# Mutating a minibinder against a YlxR family protein

The target is a YlxR family protein from an Oscillospiraceae bacterium, possibly a single domain of it.

Target sequence: MKPQRMCVVCREMKEKDQLVRVVKTKESVAIDPTLRASGRGAYVCKSAECIKNAQKRGALERSFSMKISPEIYSALEAMVSDAE

The starting binder has 94 residues: DFEGEGKIKDKDGREFIVKIKARKDKKGYYIFTYFLYDIKEKKLVIAVVFSEKNVKSKKSKEFIRQFREAIENKDYKKAFKVALKLAKYILFDQ

Backbone model:
Amino acid sequence: MKPQRMCVVCREMKEKDQLVRVVKTKESVAIDPTLRASGRGAYVCKSAECIKNAQKRGALERSFSMKISPEIYSALEAMVSDAE
Amino acid sequence: DFEGEGKIKDKDGREFIVKIKARKDKKGYYIFTYFLYDIKEKKLVIAVVFSEKNVKSKKSKEFIRQFREAIENKDYKKAFKVALKLAKYILFDQ
């Protein structure tokens, strides 16, 4: 059985392979598909809907208590895209 | 806005494709975005956003100074080389 984590946007428990982890490090914010980076993490569904709502609602900003660069949201959107 | 693509190696010699984006925020601080891809499958391994406002290390500050100087001189080949060194430092050497 795979561990579950809660998406910070939709608040549903999902298996880790349905989620992407965003991690705040000392000097940066990272999207960590490998789930290996150290630091405080927040999980978001691999879903265009959840990623769009994360940006609209400031879910990552609340999770990390900081401003989140728009580039993080663009990177998340690119991750879930099947288009080349 | 600045964009580039290249290859970098980690400490074990493994190669990755890195896509580099840089822009200034409203206060003039640079924000760098690095997308690291596995070279064979071209699958995203990690994406990192690194803001000049959050820089603590002297080495990162020096790389950003060199990047700014290169952009101001329109030396985009040098700007790319510096951004690549910064990417390697942020991704593998911290």
């Amino acid at each position: 059985m795979k561990p579950q984590r809660m998406c910070v946007v939709c608040r549903e428990m999902k298996e880790k392979d349905q989620l992407v982890r965003v991690v705040k490090t000392k000097e940066s914010v990272a999207i960590d598909p490998t789930l290996r980076a150290s630091g405080r993490g927040a999980y978001v569904c691999k879903s265009a809907e959840c990623i769009k709502n994360a940006q609209k609602r400031g879910a990552l900003e609340r999770s990390f208590s900081m401003k989140i660069s728009p580039e993080i949201y663009s990177a998340l959107e690119a991750m879930v895209s099947d288009a080349e | 806005d600045f964009e580039g693509e290249g290859k970098i190696k980690d400490k074990d010699g493994r190669e990755f494709i890195v896509k580099i984006k840089a822009r200034k925020d409203k206060k003039g601080y640079y924000i760098f975005t690095y997308f690291l891809y596995d070279i064979k499958e071209k699958k995203l391994v990690i994406a990192v956003v690194f803001s000049e406002k959050n820089v603590k290390s002297k080495k990162s500050k020096e790389f950003i100074r060199q990047f700014r100087e290169a952009i101001e001189n329109k030396d985009y080949k040098k700007a790319f080389k510096v951004a690549l060194k910064l990417a390697k430092y942020i991704l593998f050497d911290q």

The site on the target combines a strand from Val29 to Asp32, nearby loops carrying Glu27, Thr34 and Arg36, and a helical surface that includes Glu71, Ile72, Ala75, Met79 and Asp82. The binder's fourth strand pairs with the target strand through backbone hydrogen bonds. All structures and binding effects here are computed rather than measured, so they may be mistaken.

Each mutant is made from and compared with the reference, the best design so far.

## K43R

Quick check on K43R: gain, loss, or wash?

Prediction: A wash. Neither lysine nor arginine at this position on the binder's fourth strand keeps a steady contact with the target, and the positive charge is conserved. The starting design remains the reference.

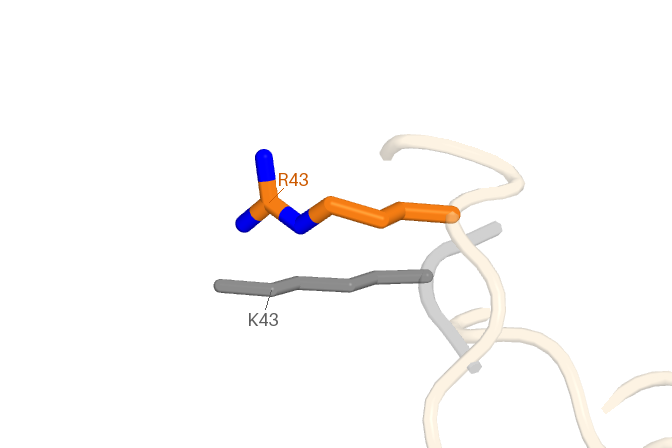
K43R, with the old side chain gray and the new one orange; target residues, blue in close-ups, are too distant to appear here. Dashes in these pictures mark polar contacts in a single prediction; the text counts only contacts that most of the models share.

## I46V, A47K, V48T and S60N

Is the mutant with I46V, A47K, V48T and S60N going to bind the target worse?

Prediction: Yes, worse. In the reference, binder Ile46 rests on target Ala30, and binder Ala47 lies against target Ile31, their backbones hydrogen-bonded. Binder Val48 grazes the target strand, while Ser60, in the binder's first helix, grazes target Glu27.

The mutant cannot be placed reliably on the target. A long, charged lysine may crowd the strand pairing, but none of these mutations is tested alone. All are discarded.

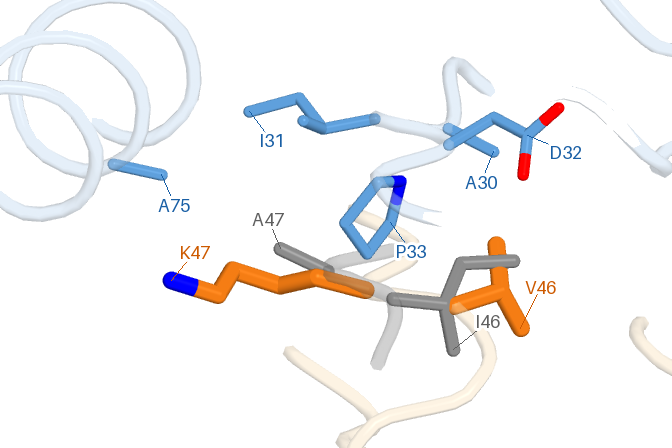
A47K and I46V, with target Ala30, Ile31, Asp32, Pro33 and Ala75.

## V49I

Is V49I expected to increase the binder's affinity for the target?

Prediction: No; a decrease is expected. Val49, on the binder's fourth strand, makes a backbone hydrogen bond with target Val29 and nestles against target Glu71 and Ile72. The mutant's bound position is uncertain, so its contacts are unknown. Isoleucine is just one carbon larger, which suggests little spare room between the target's strand and helix. Valine stays.

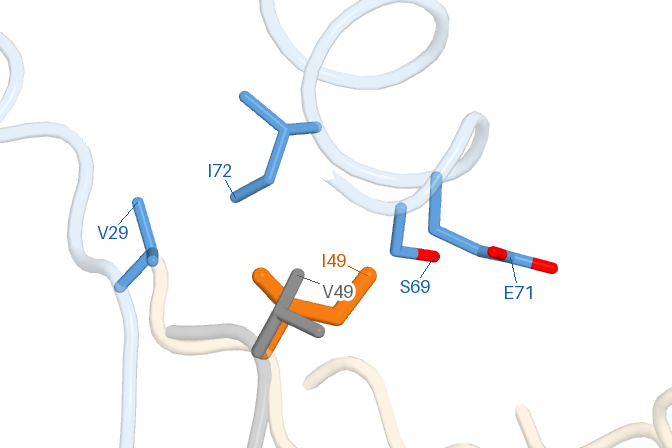
V49I, with target Val29, Ser69, Glu71 and Ile72.

## F50L and S51K

True or false: relative to the reference, F50L with S51K would favor binding.

Prediction: False; binding would be about the same. On the binder's fourth strand, Leu50 covers target Glu27 and Ser28 as phenylalanine does. Binder Ser51 only brushes target Glu27, and its lysine replacement only brushes target Ser69. Binder Ser57, Ser60 and Gln94 gain contacts with target Glu27, without a net predicted benefit. The pair is not kept.

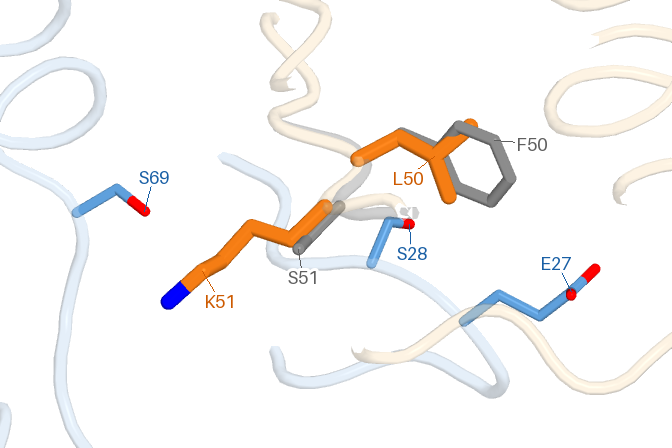
F50L and S51K, with target Glu27, Ser28 and Ser69.

## V55A and N73K

How do V55A and N73K look for binding?

Prediction: Promising, with better modelled binding. Binder loop position 55 skims target Glu27 as either valine or alanine, and position 73, in the binder's first helix, has no lasting target contact before or after.

The differences appear elsewhere. Binder Ser57 and Ser60 gain hydrogen bonds to target Glu27, binder Val48 settles onto target Ala30, and binder Leu44 loses touch with target Pro33. A smaller residue may let the loop sit more comfortably, but the credit cannot be divided between the mutations. This mutant becomes the reference.

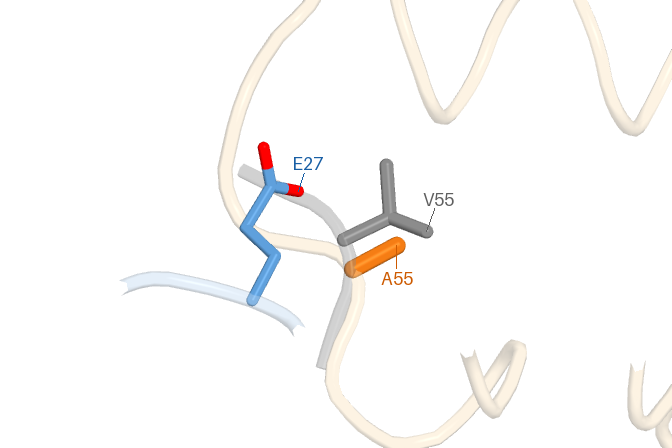
V55A, with target Glu27.

## F50L

F50L on its own: gain, loss, or wash?

Prediction: A wash. In this reference, binder Phe50 lies against target Glu27. Leucine reaches both Glu27 and Ser28, while binder Lys56 stops packing against that glutamate. The aromatic ring seems dispensable when another sizeable hydrophobic side chain replaces it. The reference is unchanged.

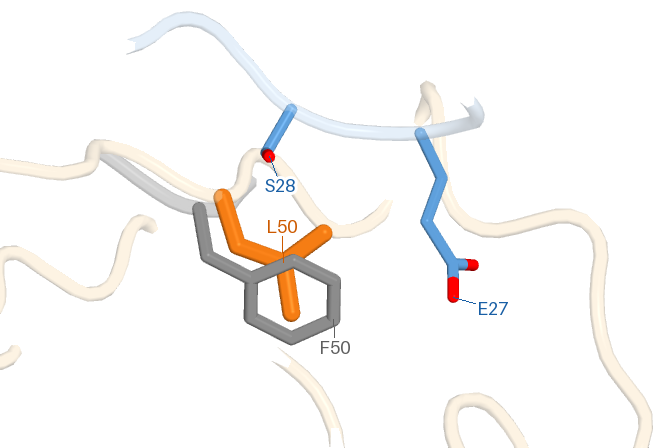
F50L, with target Glu27 and Ser28.

## I46L

Is the I46L mutant going to bind the target worse?

Prediction: No, about equally. Ile46, on the binder's fourth strand, has only glancing contact with target Ile31 and Asp32, whereas leucine sits against Asp32. The two side chains share their size and hydrophobic character, and the difference in branching appears to matter little. The mutation is not adopted.

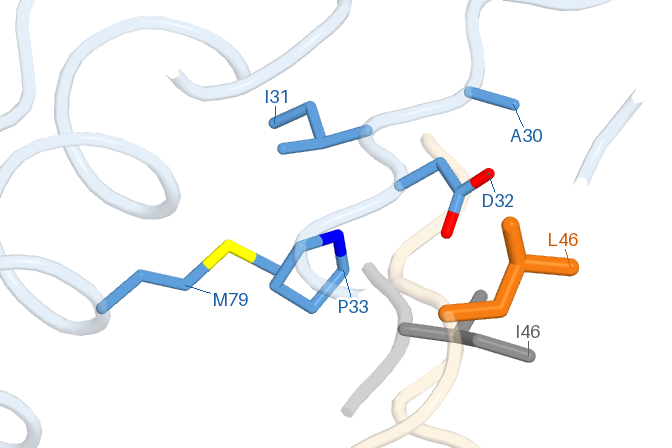
I46L, with target Ala30 through Pro33 and Met79.

## A55E

Is A55E expected to raise affinity for the target?

Prediction: No; affinity is expected to fall. Alanine and glutamate at this binder loop position both make only light contact with target Glu27, so the contacts alone do not explain the loss. Repulsion between the two nearby negative charges is a plausible cause. Ala55 is retained.

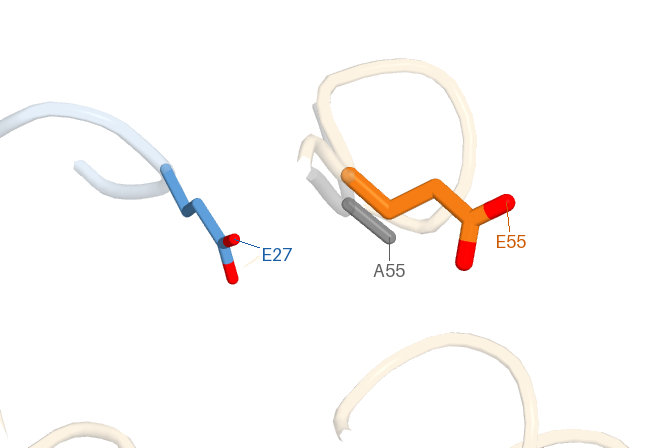
A55E, with target Glu27.

## R23Y and L44T

True or false: R23Y with L44T would favor binding over the reference.

Prediction: False; the pair would strongly disfavor binding. In the reference, Arg23 on the binder's second strand lies against target Glu71 and forms a salt bridge with it. Leu44, on the binder's fourth strand, meets target Met79.

No dependable bound arrangement emerges for the mutant. Tyrosine cannot supply the positive charge, and threonine offers less reach and less nonpolar surface than leucine. Either or both could loosen the hold on the target helix. Both are dropped.

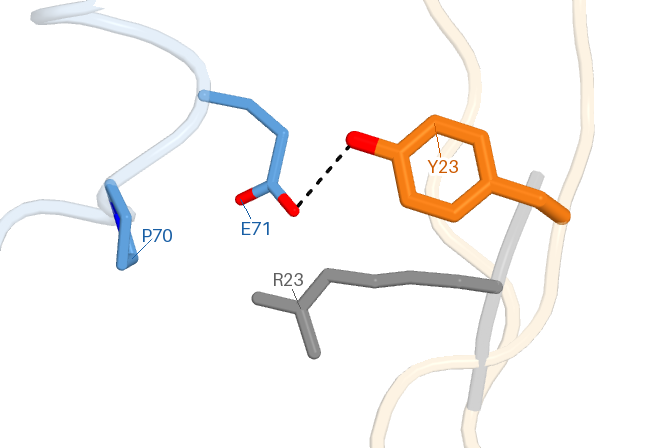
R23Y, with target Pro70 and Glu71.

## V49I on the current reference

How does V49I look now that the binder carries V55A and N73K?

Prediction: Poor; computed binding deteriorates. This time the contacts can be read. Binder Ile49 keeps the backbone hydrogen bond to target Val29 and the contact with target Ile72, but loses valine's packing against target Glu71. A predicted loss in both backgrounds supports the inference that this spot is sized for valine, which stays.

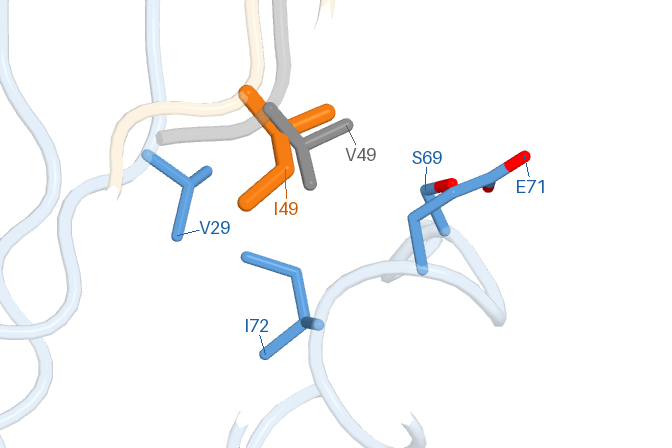
V49I, with target Val29, Ser69, Glu71 and Ile72.

## T33K

A quick check on T33K: is it a gain, a loss, or a wash?

Prediction: A large loss. Thr33, on the binder's third strand, scarcely reaches target Glu71, while lysine presses against it. A positive charge near glutamate sounds attractive, but no salt bridge appears, and the contacts do not account for the drop. Lysine may be costly to bury here, or may crowd binder Arg23, which already pairs with that glutamate. Threonine is kept.

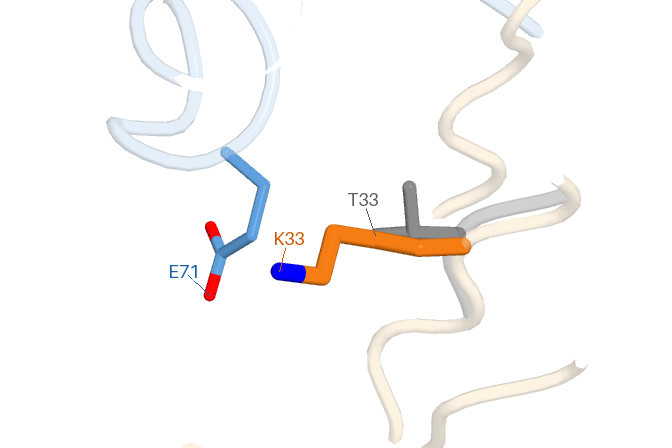
T33K, with target Glu71.

## L44N

Will the L44N mutant bind the target worse?

Prediction: No, better. Binder Leu44 rests on target Met79; asparagine preserves that contact and adds a hydrogen bond to target Asp82. Binder Phe35 also gains packing against target Ala78 and Met79, and binder Ile31 against target Glu71.

As a lone mutation, L44N earns the credit. Its amide can donate a hydrogen bond to a carboxylate, which leucine cannot do, and this may help seat the binder's sheet along the target helix. This mutant is the new reference.

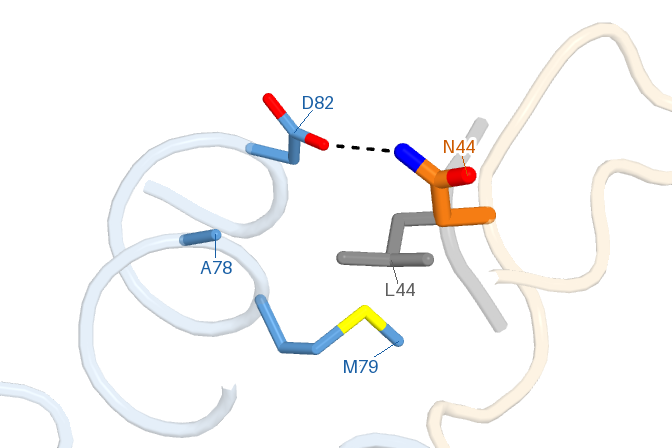
L44N, with target Ala78, Met79 and Asp82.

## E3I and K43R

Are E3I and K43R together expected to increase affinity?

Prediction: No; little change is expected. Position 3, on the binder's first strand, has no stable target contact in either form. Binder Lys43 now sits near the similarly charged target Arg36, whereas Arg43 has no regular partner in this mutant. Binder Phe50 also loses contact with target Ser28. Any relief from repulsion seems minor or offset, and the reference stands.

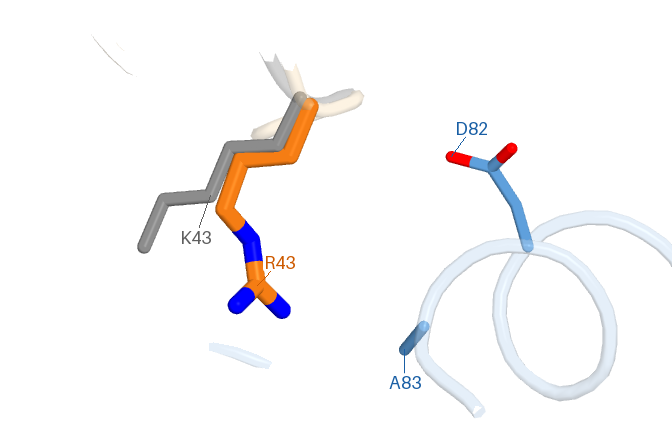
K43R, with target Asp82 and Ala83.

## Y37F, K43R, I46L and F50L

True or false: combining Y37F, K43R, I46L and F50L would favor binding.

Prediction: True. Binder Arg43 gains packing against target Thr34, though like lysine it lies near target Arg36. Binder Leu46 keeps isoleucine's contact with target Asp32 but not Ala30, and binder Leu50 still covers target Glu27 and Ser28. Position 37, on the binder's third strand, makes no steady target contact either way. Elsewhere, binder Val45 meets target Thr34, and binder Ile90 gains packing against target Glu27 as binder Lys56 loses it.

K43R, I46L and F50L are each about neutral alone in earlier references, and Y37F is never isolated. The predicted gain could therefore come from Y37F, the combination or the changed background. All four enter the reference.

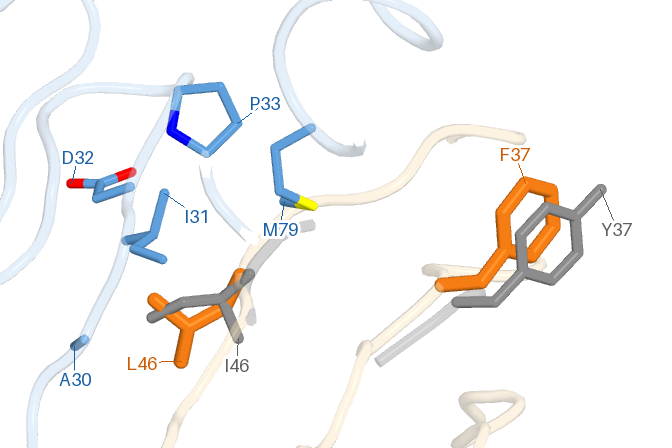
I46L and Y37F, with target Ala30 through Pro33 and Met79.

## Q94N

How does Q94N look for binding?

Prediction: Unremarkable, with modelled binding about unchanged. The binder's C-terminal residue touches target Glu27 and hydrogen-bonds to it as either glutamine or asparagine. The shorter amide apparently does the same job, so Gln94 remains.

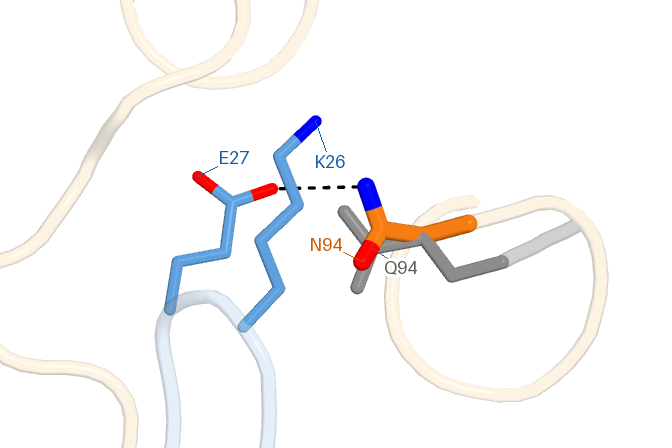
Q94N, with target Lys26 and Glu27.

## D1M, K27E, K81E and Q94N

Taken together, are D1M, K27E, K81E and Q94N a gain, a loss, or a wash?

Prediction: A wash. Binder positions 1 and 27, in loops, and 81, in the second helix, have no persistent target contact before or after. Binder Asn94 again preserves glutamine's contacts with target Glu27. Even charge reversals seem tolerated outside the interface. None of these is carried forward.

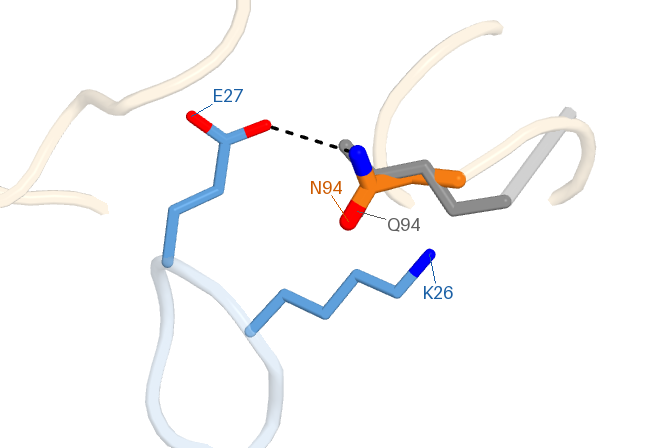
Q94N in the combined mutant, with target Lys26 and Glu27.

## N54L and S57P

Is the mutant with N54L and S57P going to bind worse?

Prediction: Yes, worse. Both positions lie in a binder loop. Asn54 brushes target Glu27 and Met66, and leucine adds only a faint touch on target Lys26. Binder Ser57 hydrogen-bonds to target Glu27 through both backbone and side chain, whereas proline merely rests against it. Proline has neither a backbone NH nor a hydroxyl, making it the likelier cause, although N54L may contribute. Neither is kept.

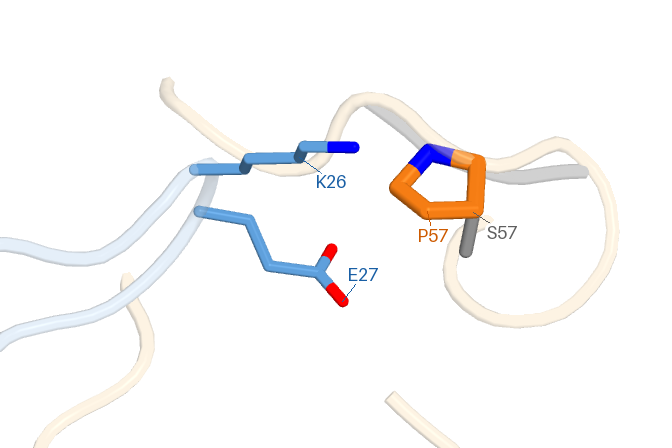
S57P, with target Lys26 and Glu27.

## The resulting design

The best design carries Y37F, K43R, L44N, I46L, F50L, V55A and N73K. It is predicted to bind far better than the starting binder, and its interface is modelled with confidence.

Final sequence: DFEGEGKIKDKDGREFIVKIKARKDKKGYYIFTYFLFDIKEKRNVLAVVLSEKNAKSKKSKEFIRQFREAIEKKDYKKAFKVALKLAKYILFDQ

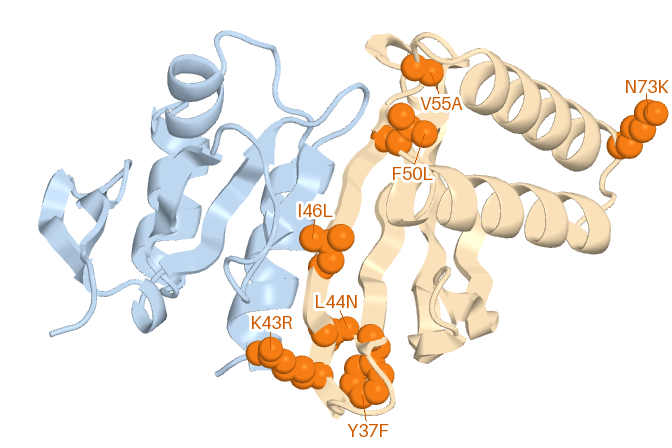
The whole final complex, with the target pale blue, the binder pale orange and side chains that differ from the start as orange spheres.

## What this target wants from a binder

The predictions favor a snug strand pairing, with binder Ala47 and Val49 bonded to the backbone of target Ile31 and Val29. Compact side chains appear to suit both positions. Their neighbors are more forgiving: binder position 46 accepts isoleucine or leucine, and position 50 phenylalanine or leucine.

Along the target helix, the favored design pairs a positive binder Arg23 with target Glu71 and lays the hydrophobic binder Phe35 over target Ala75, Ala78 and Met79. The clearest single predicted gain is asparagine at binder position 44, which touches target Met79 while hydrogen-bonding to target Asp82. Around target Glu27, the predictions favor hydrogen-bond donors: the backbone at binder positions 56 and 57, serines at 57 and 60, and an amide at 94.

On the binder, the predictions argue against isoleucine at 49, glutamate at 55 and especially lysine at 33. Lysine at 47, proline at 57 and removal of Arg23 also look risky, though each is seen only alongside other mutations.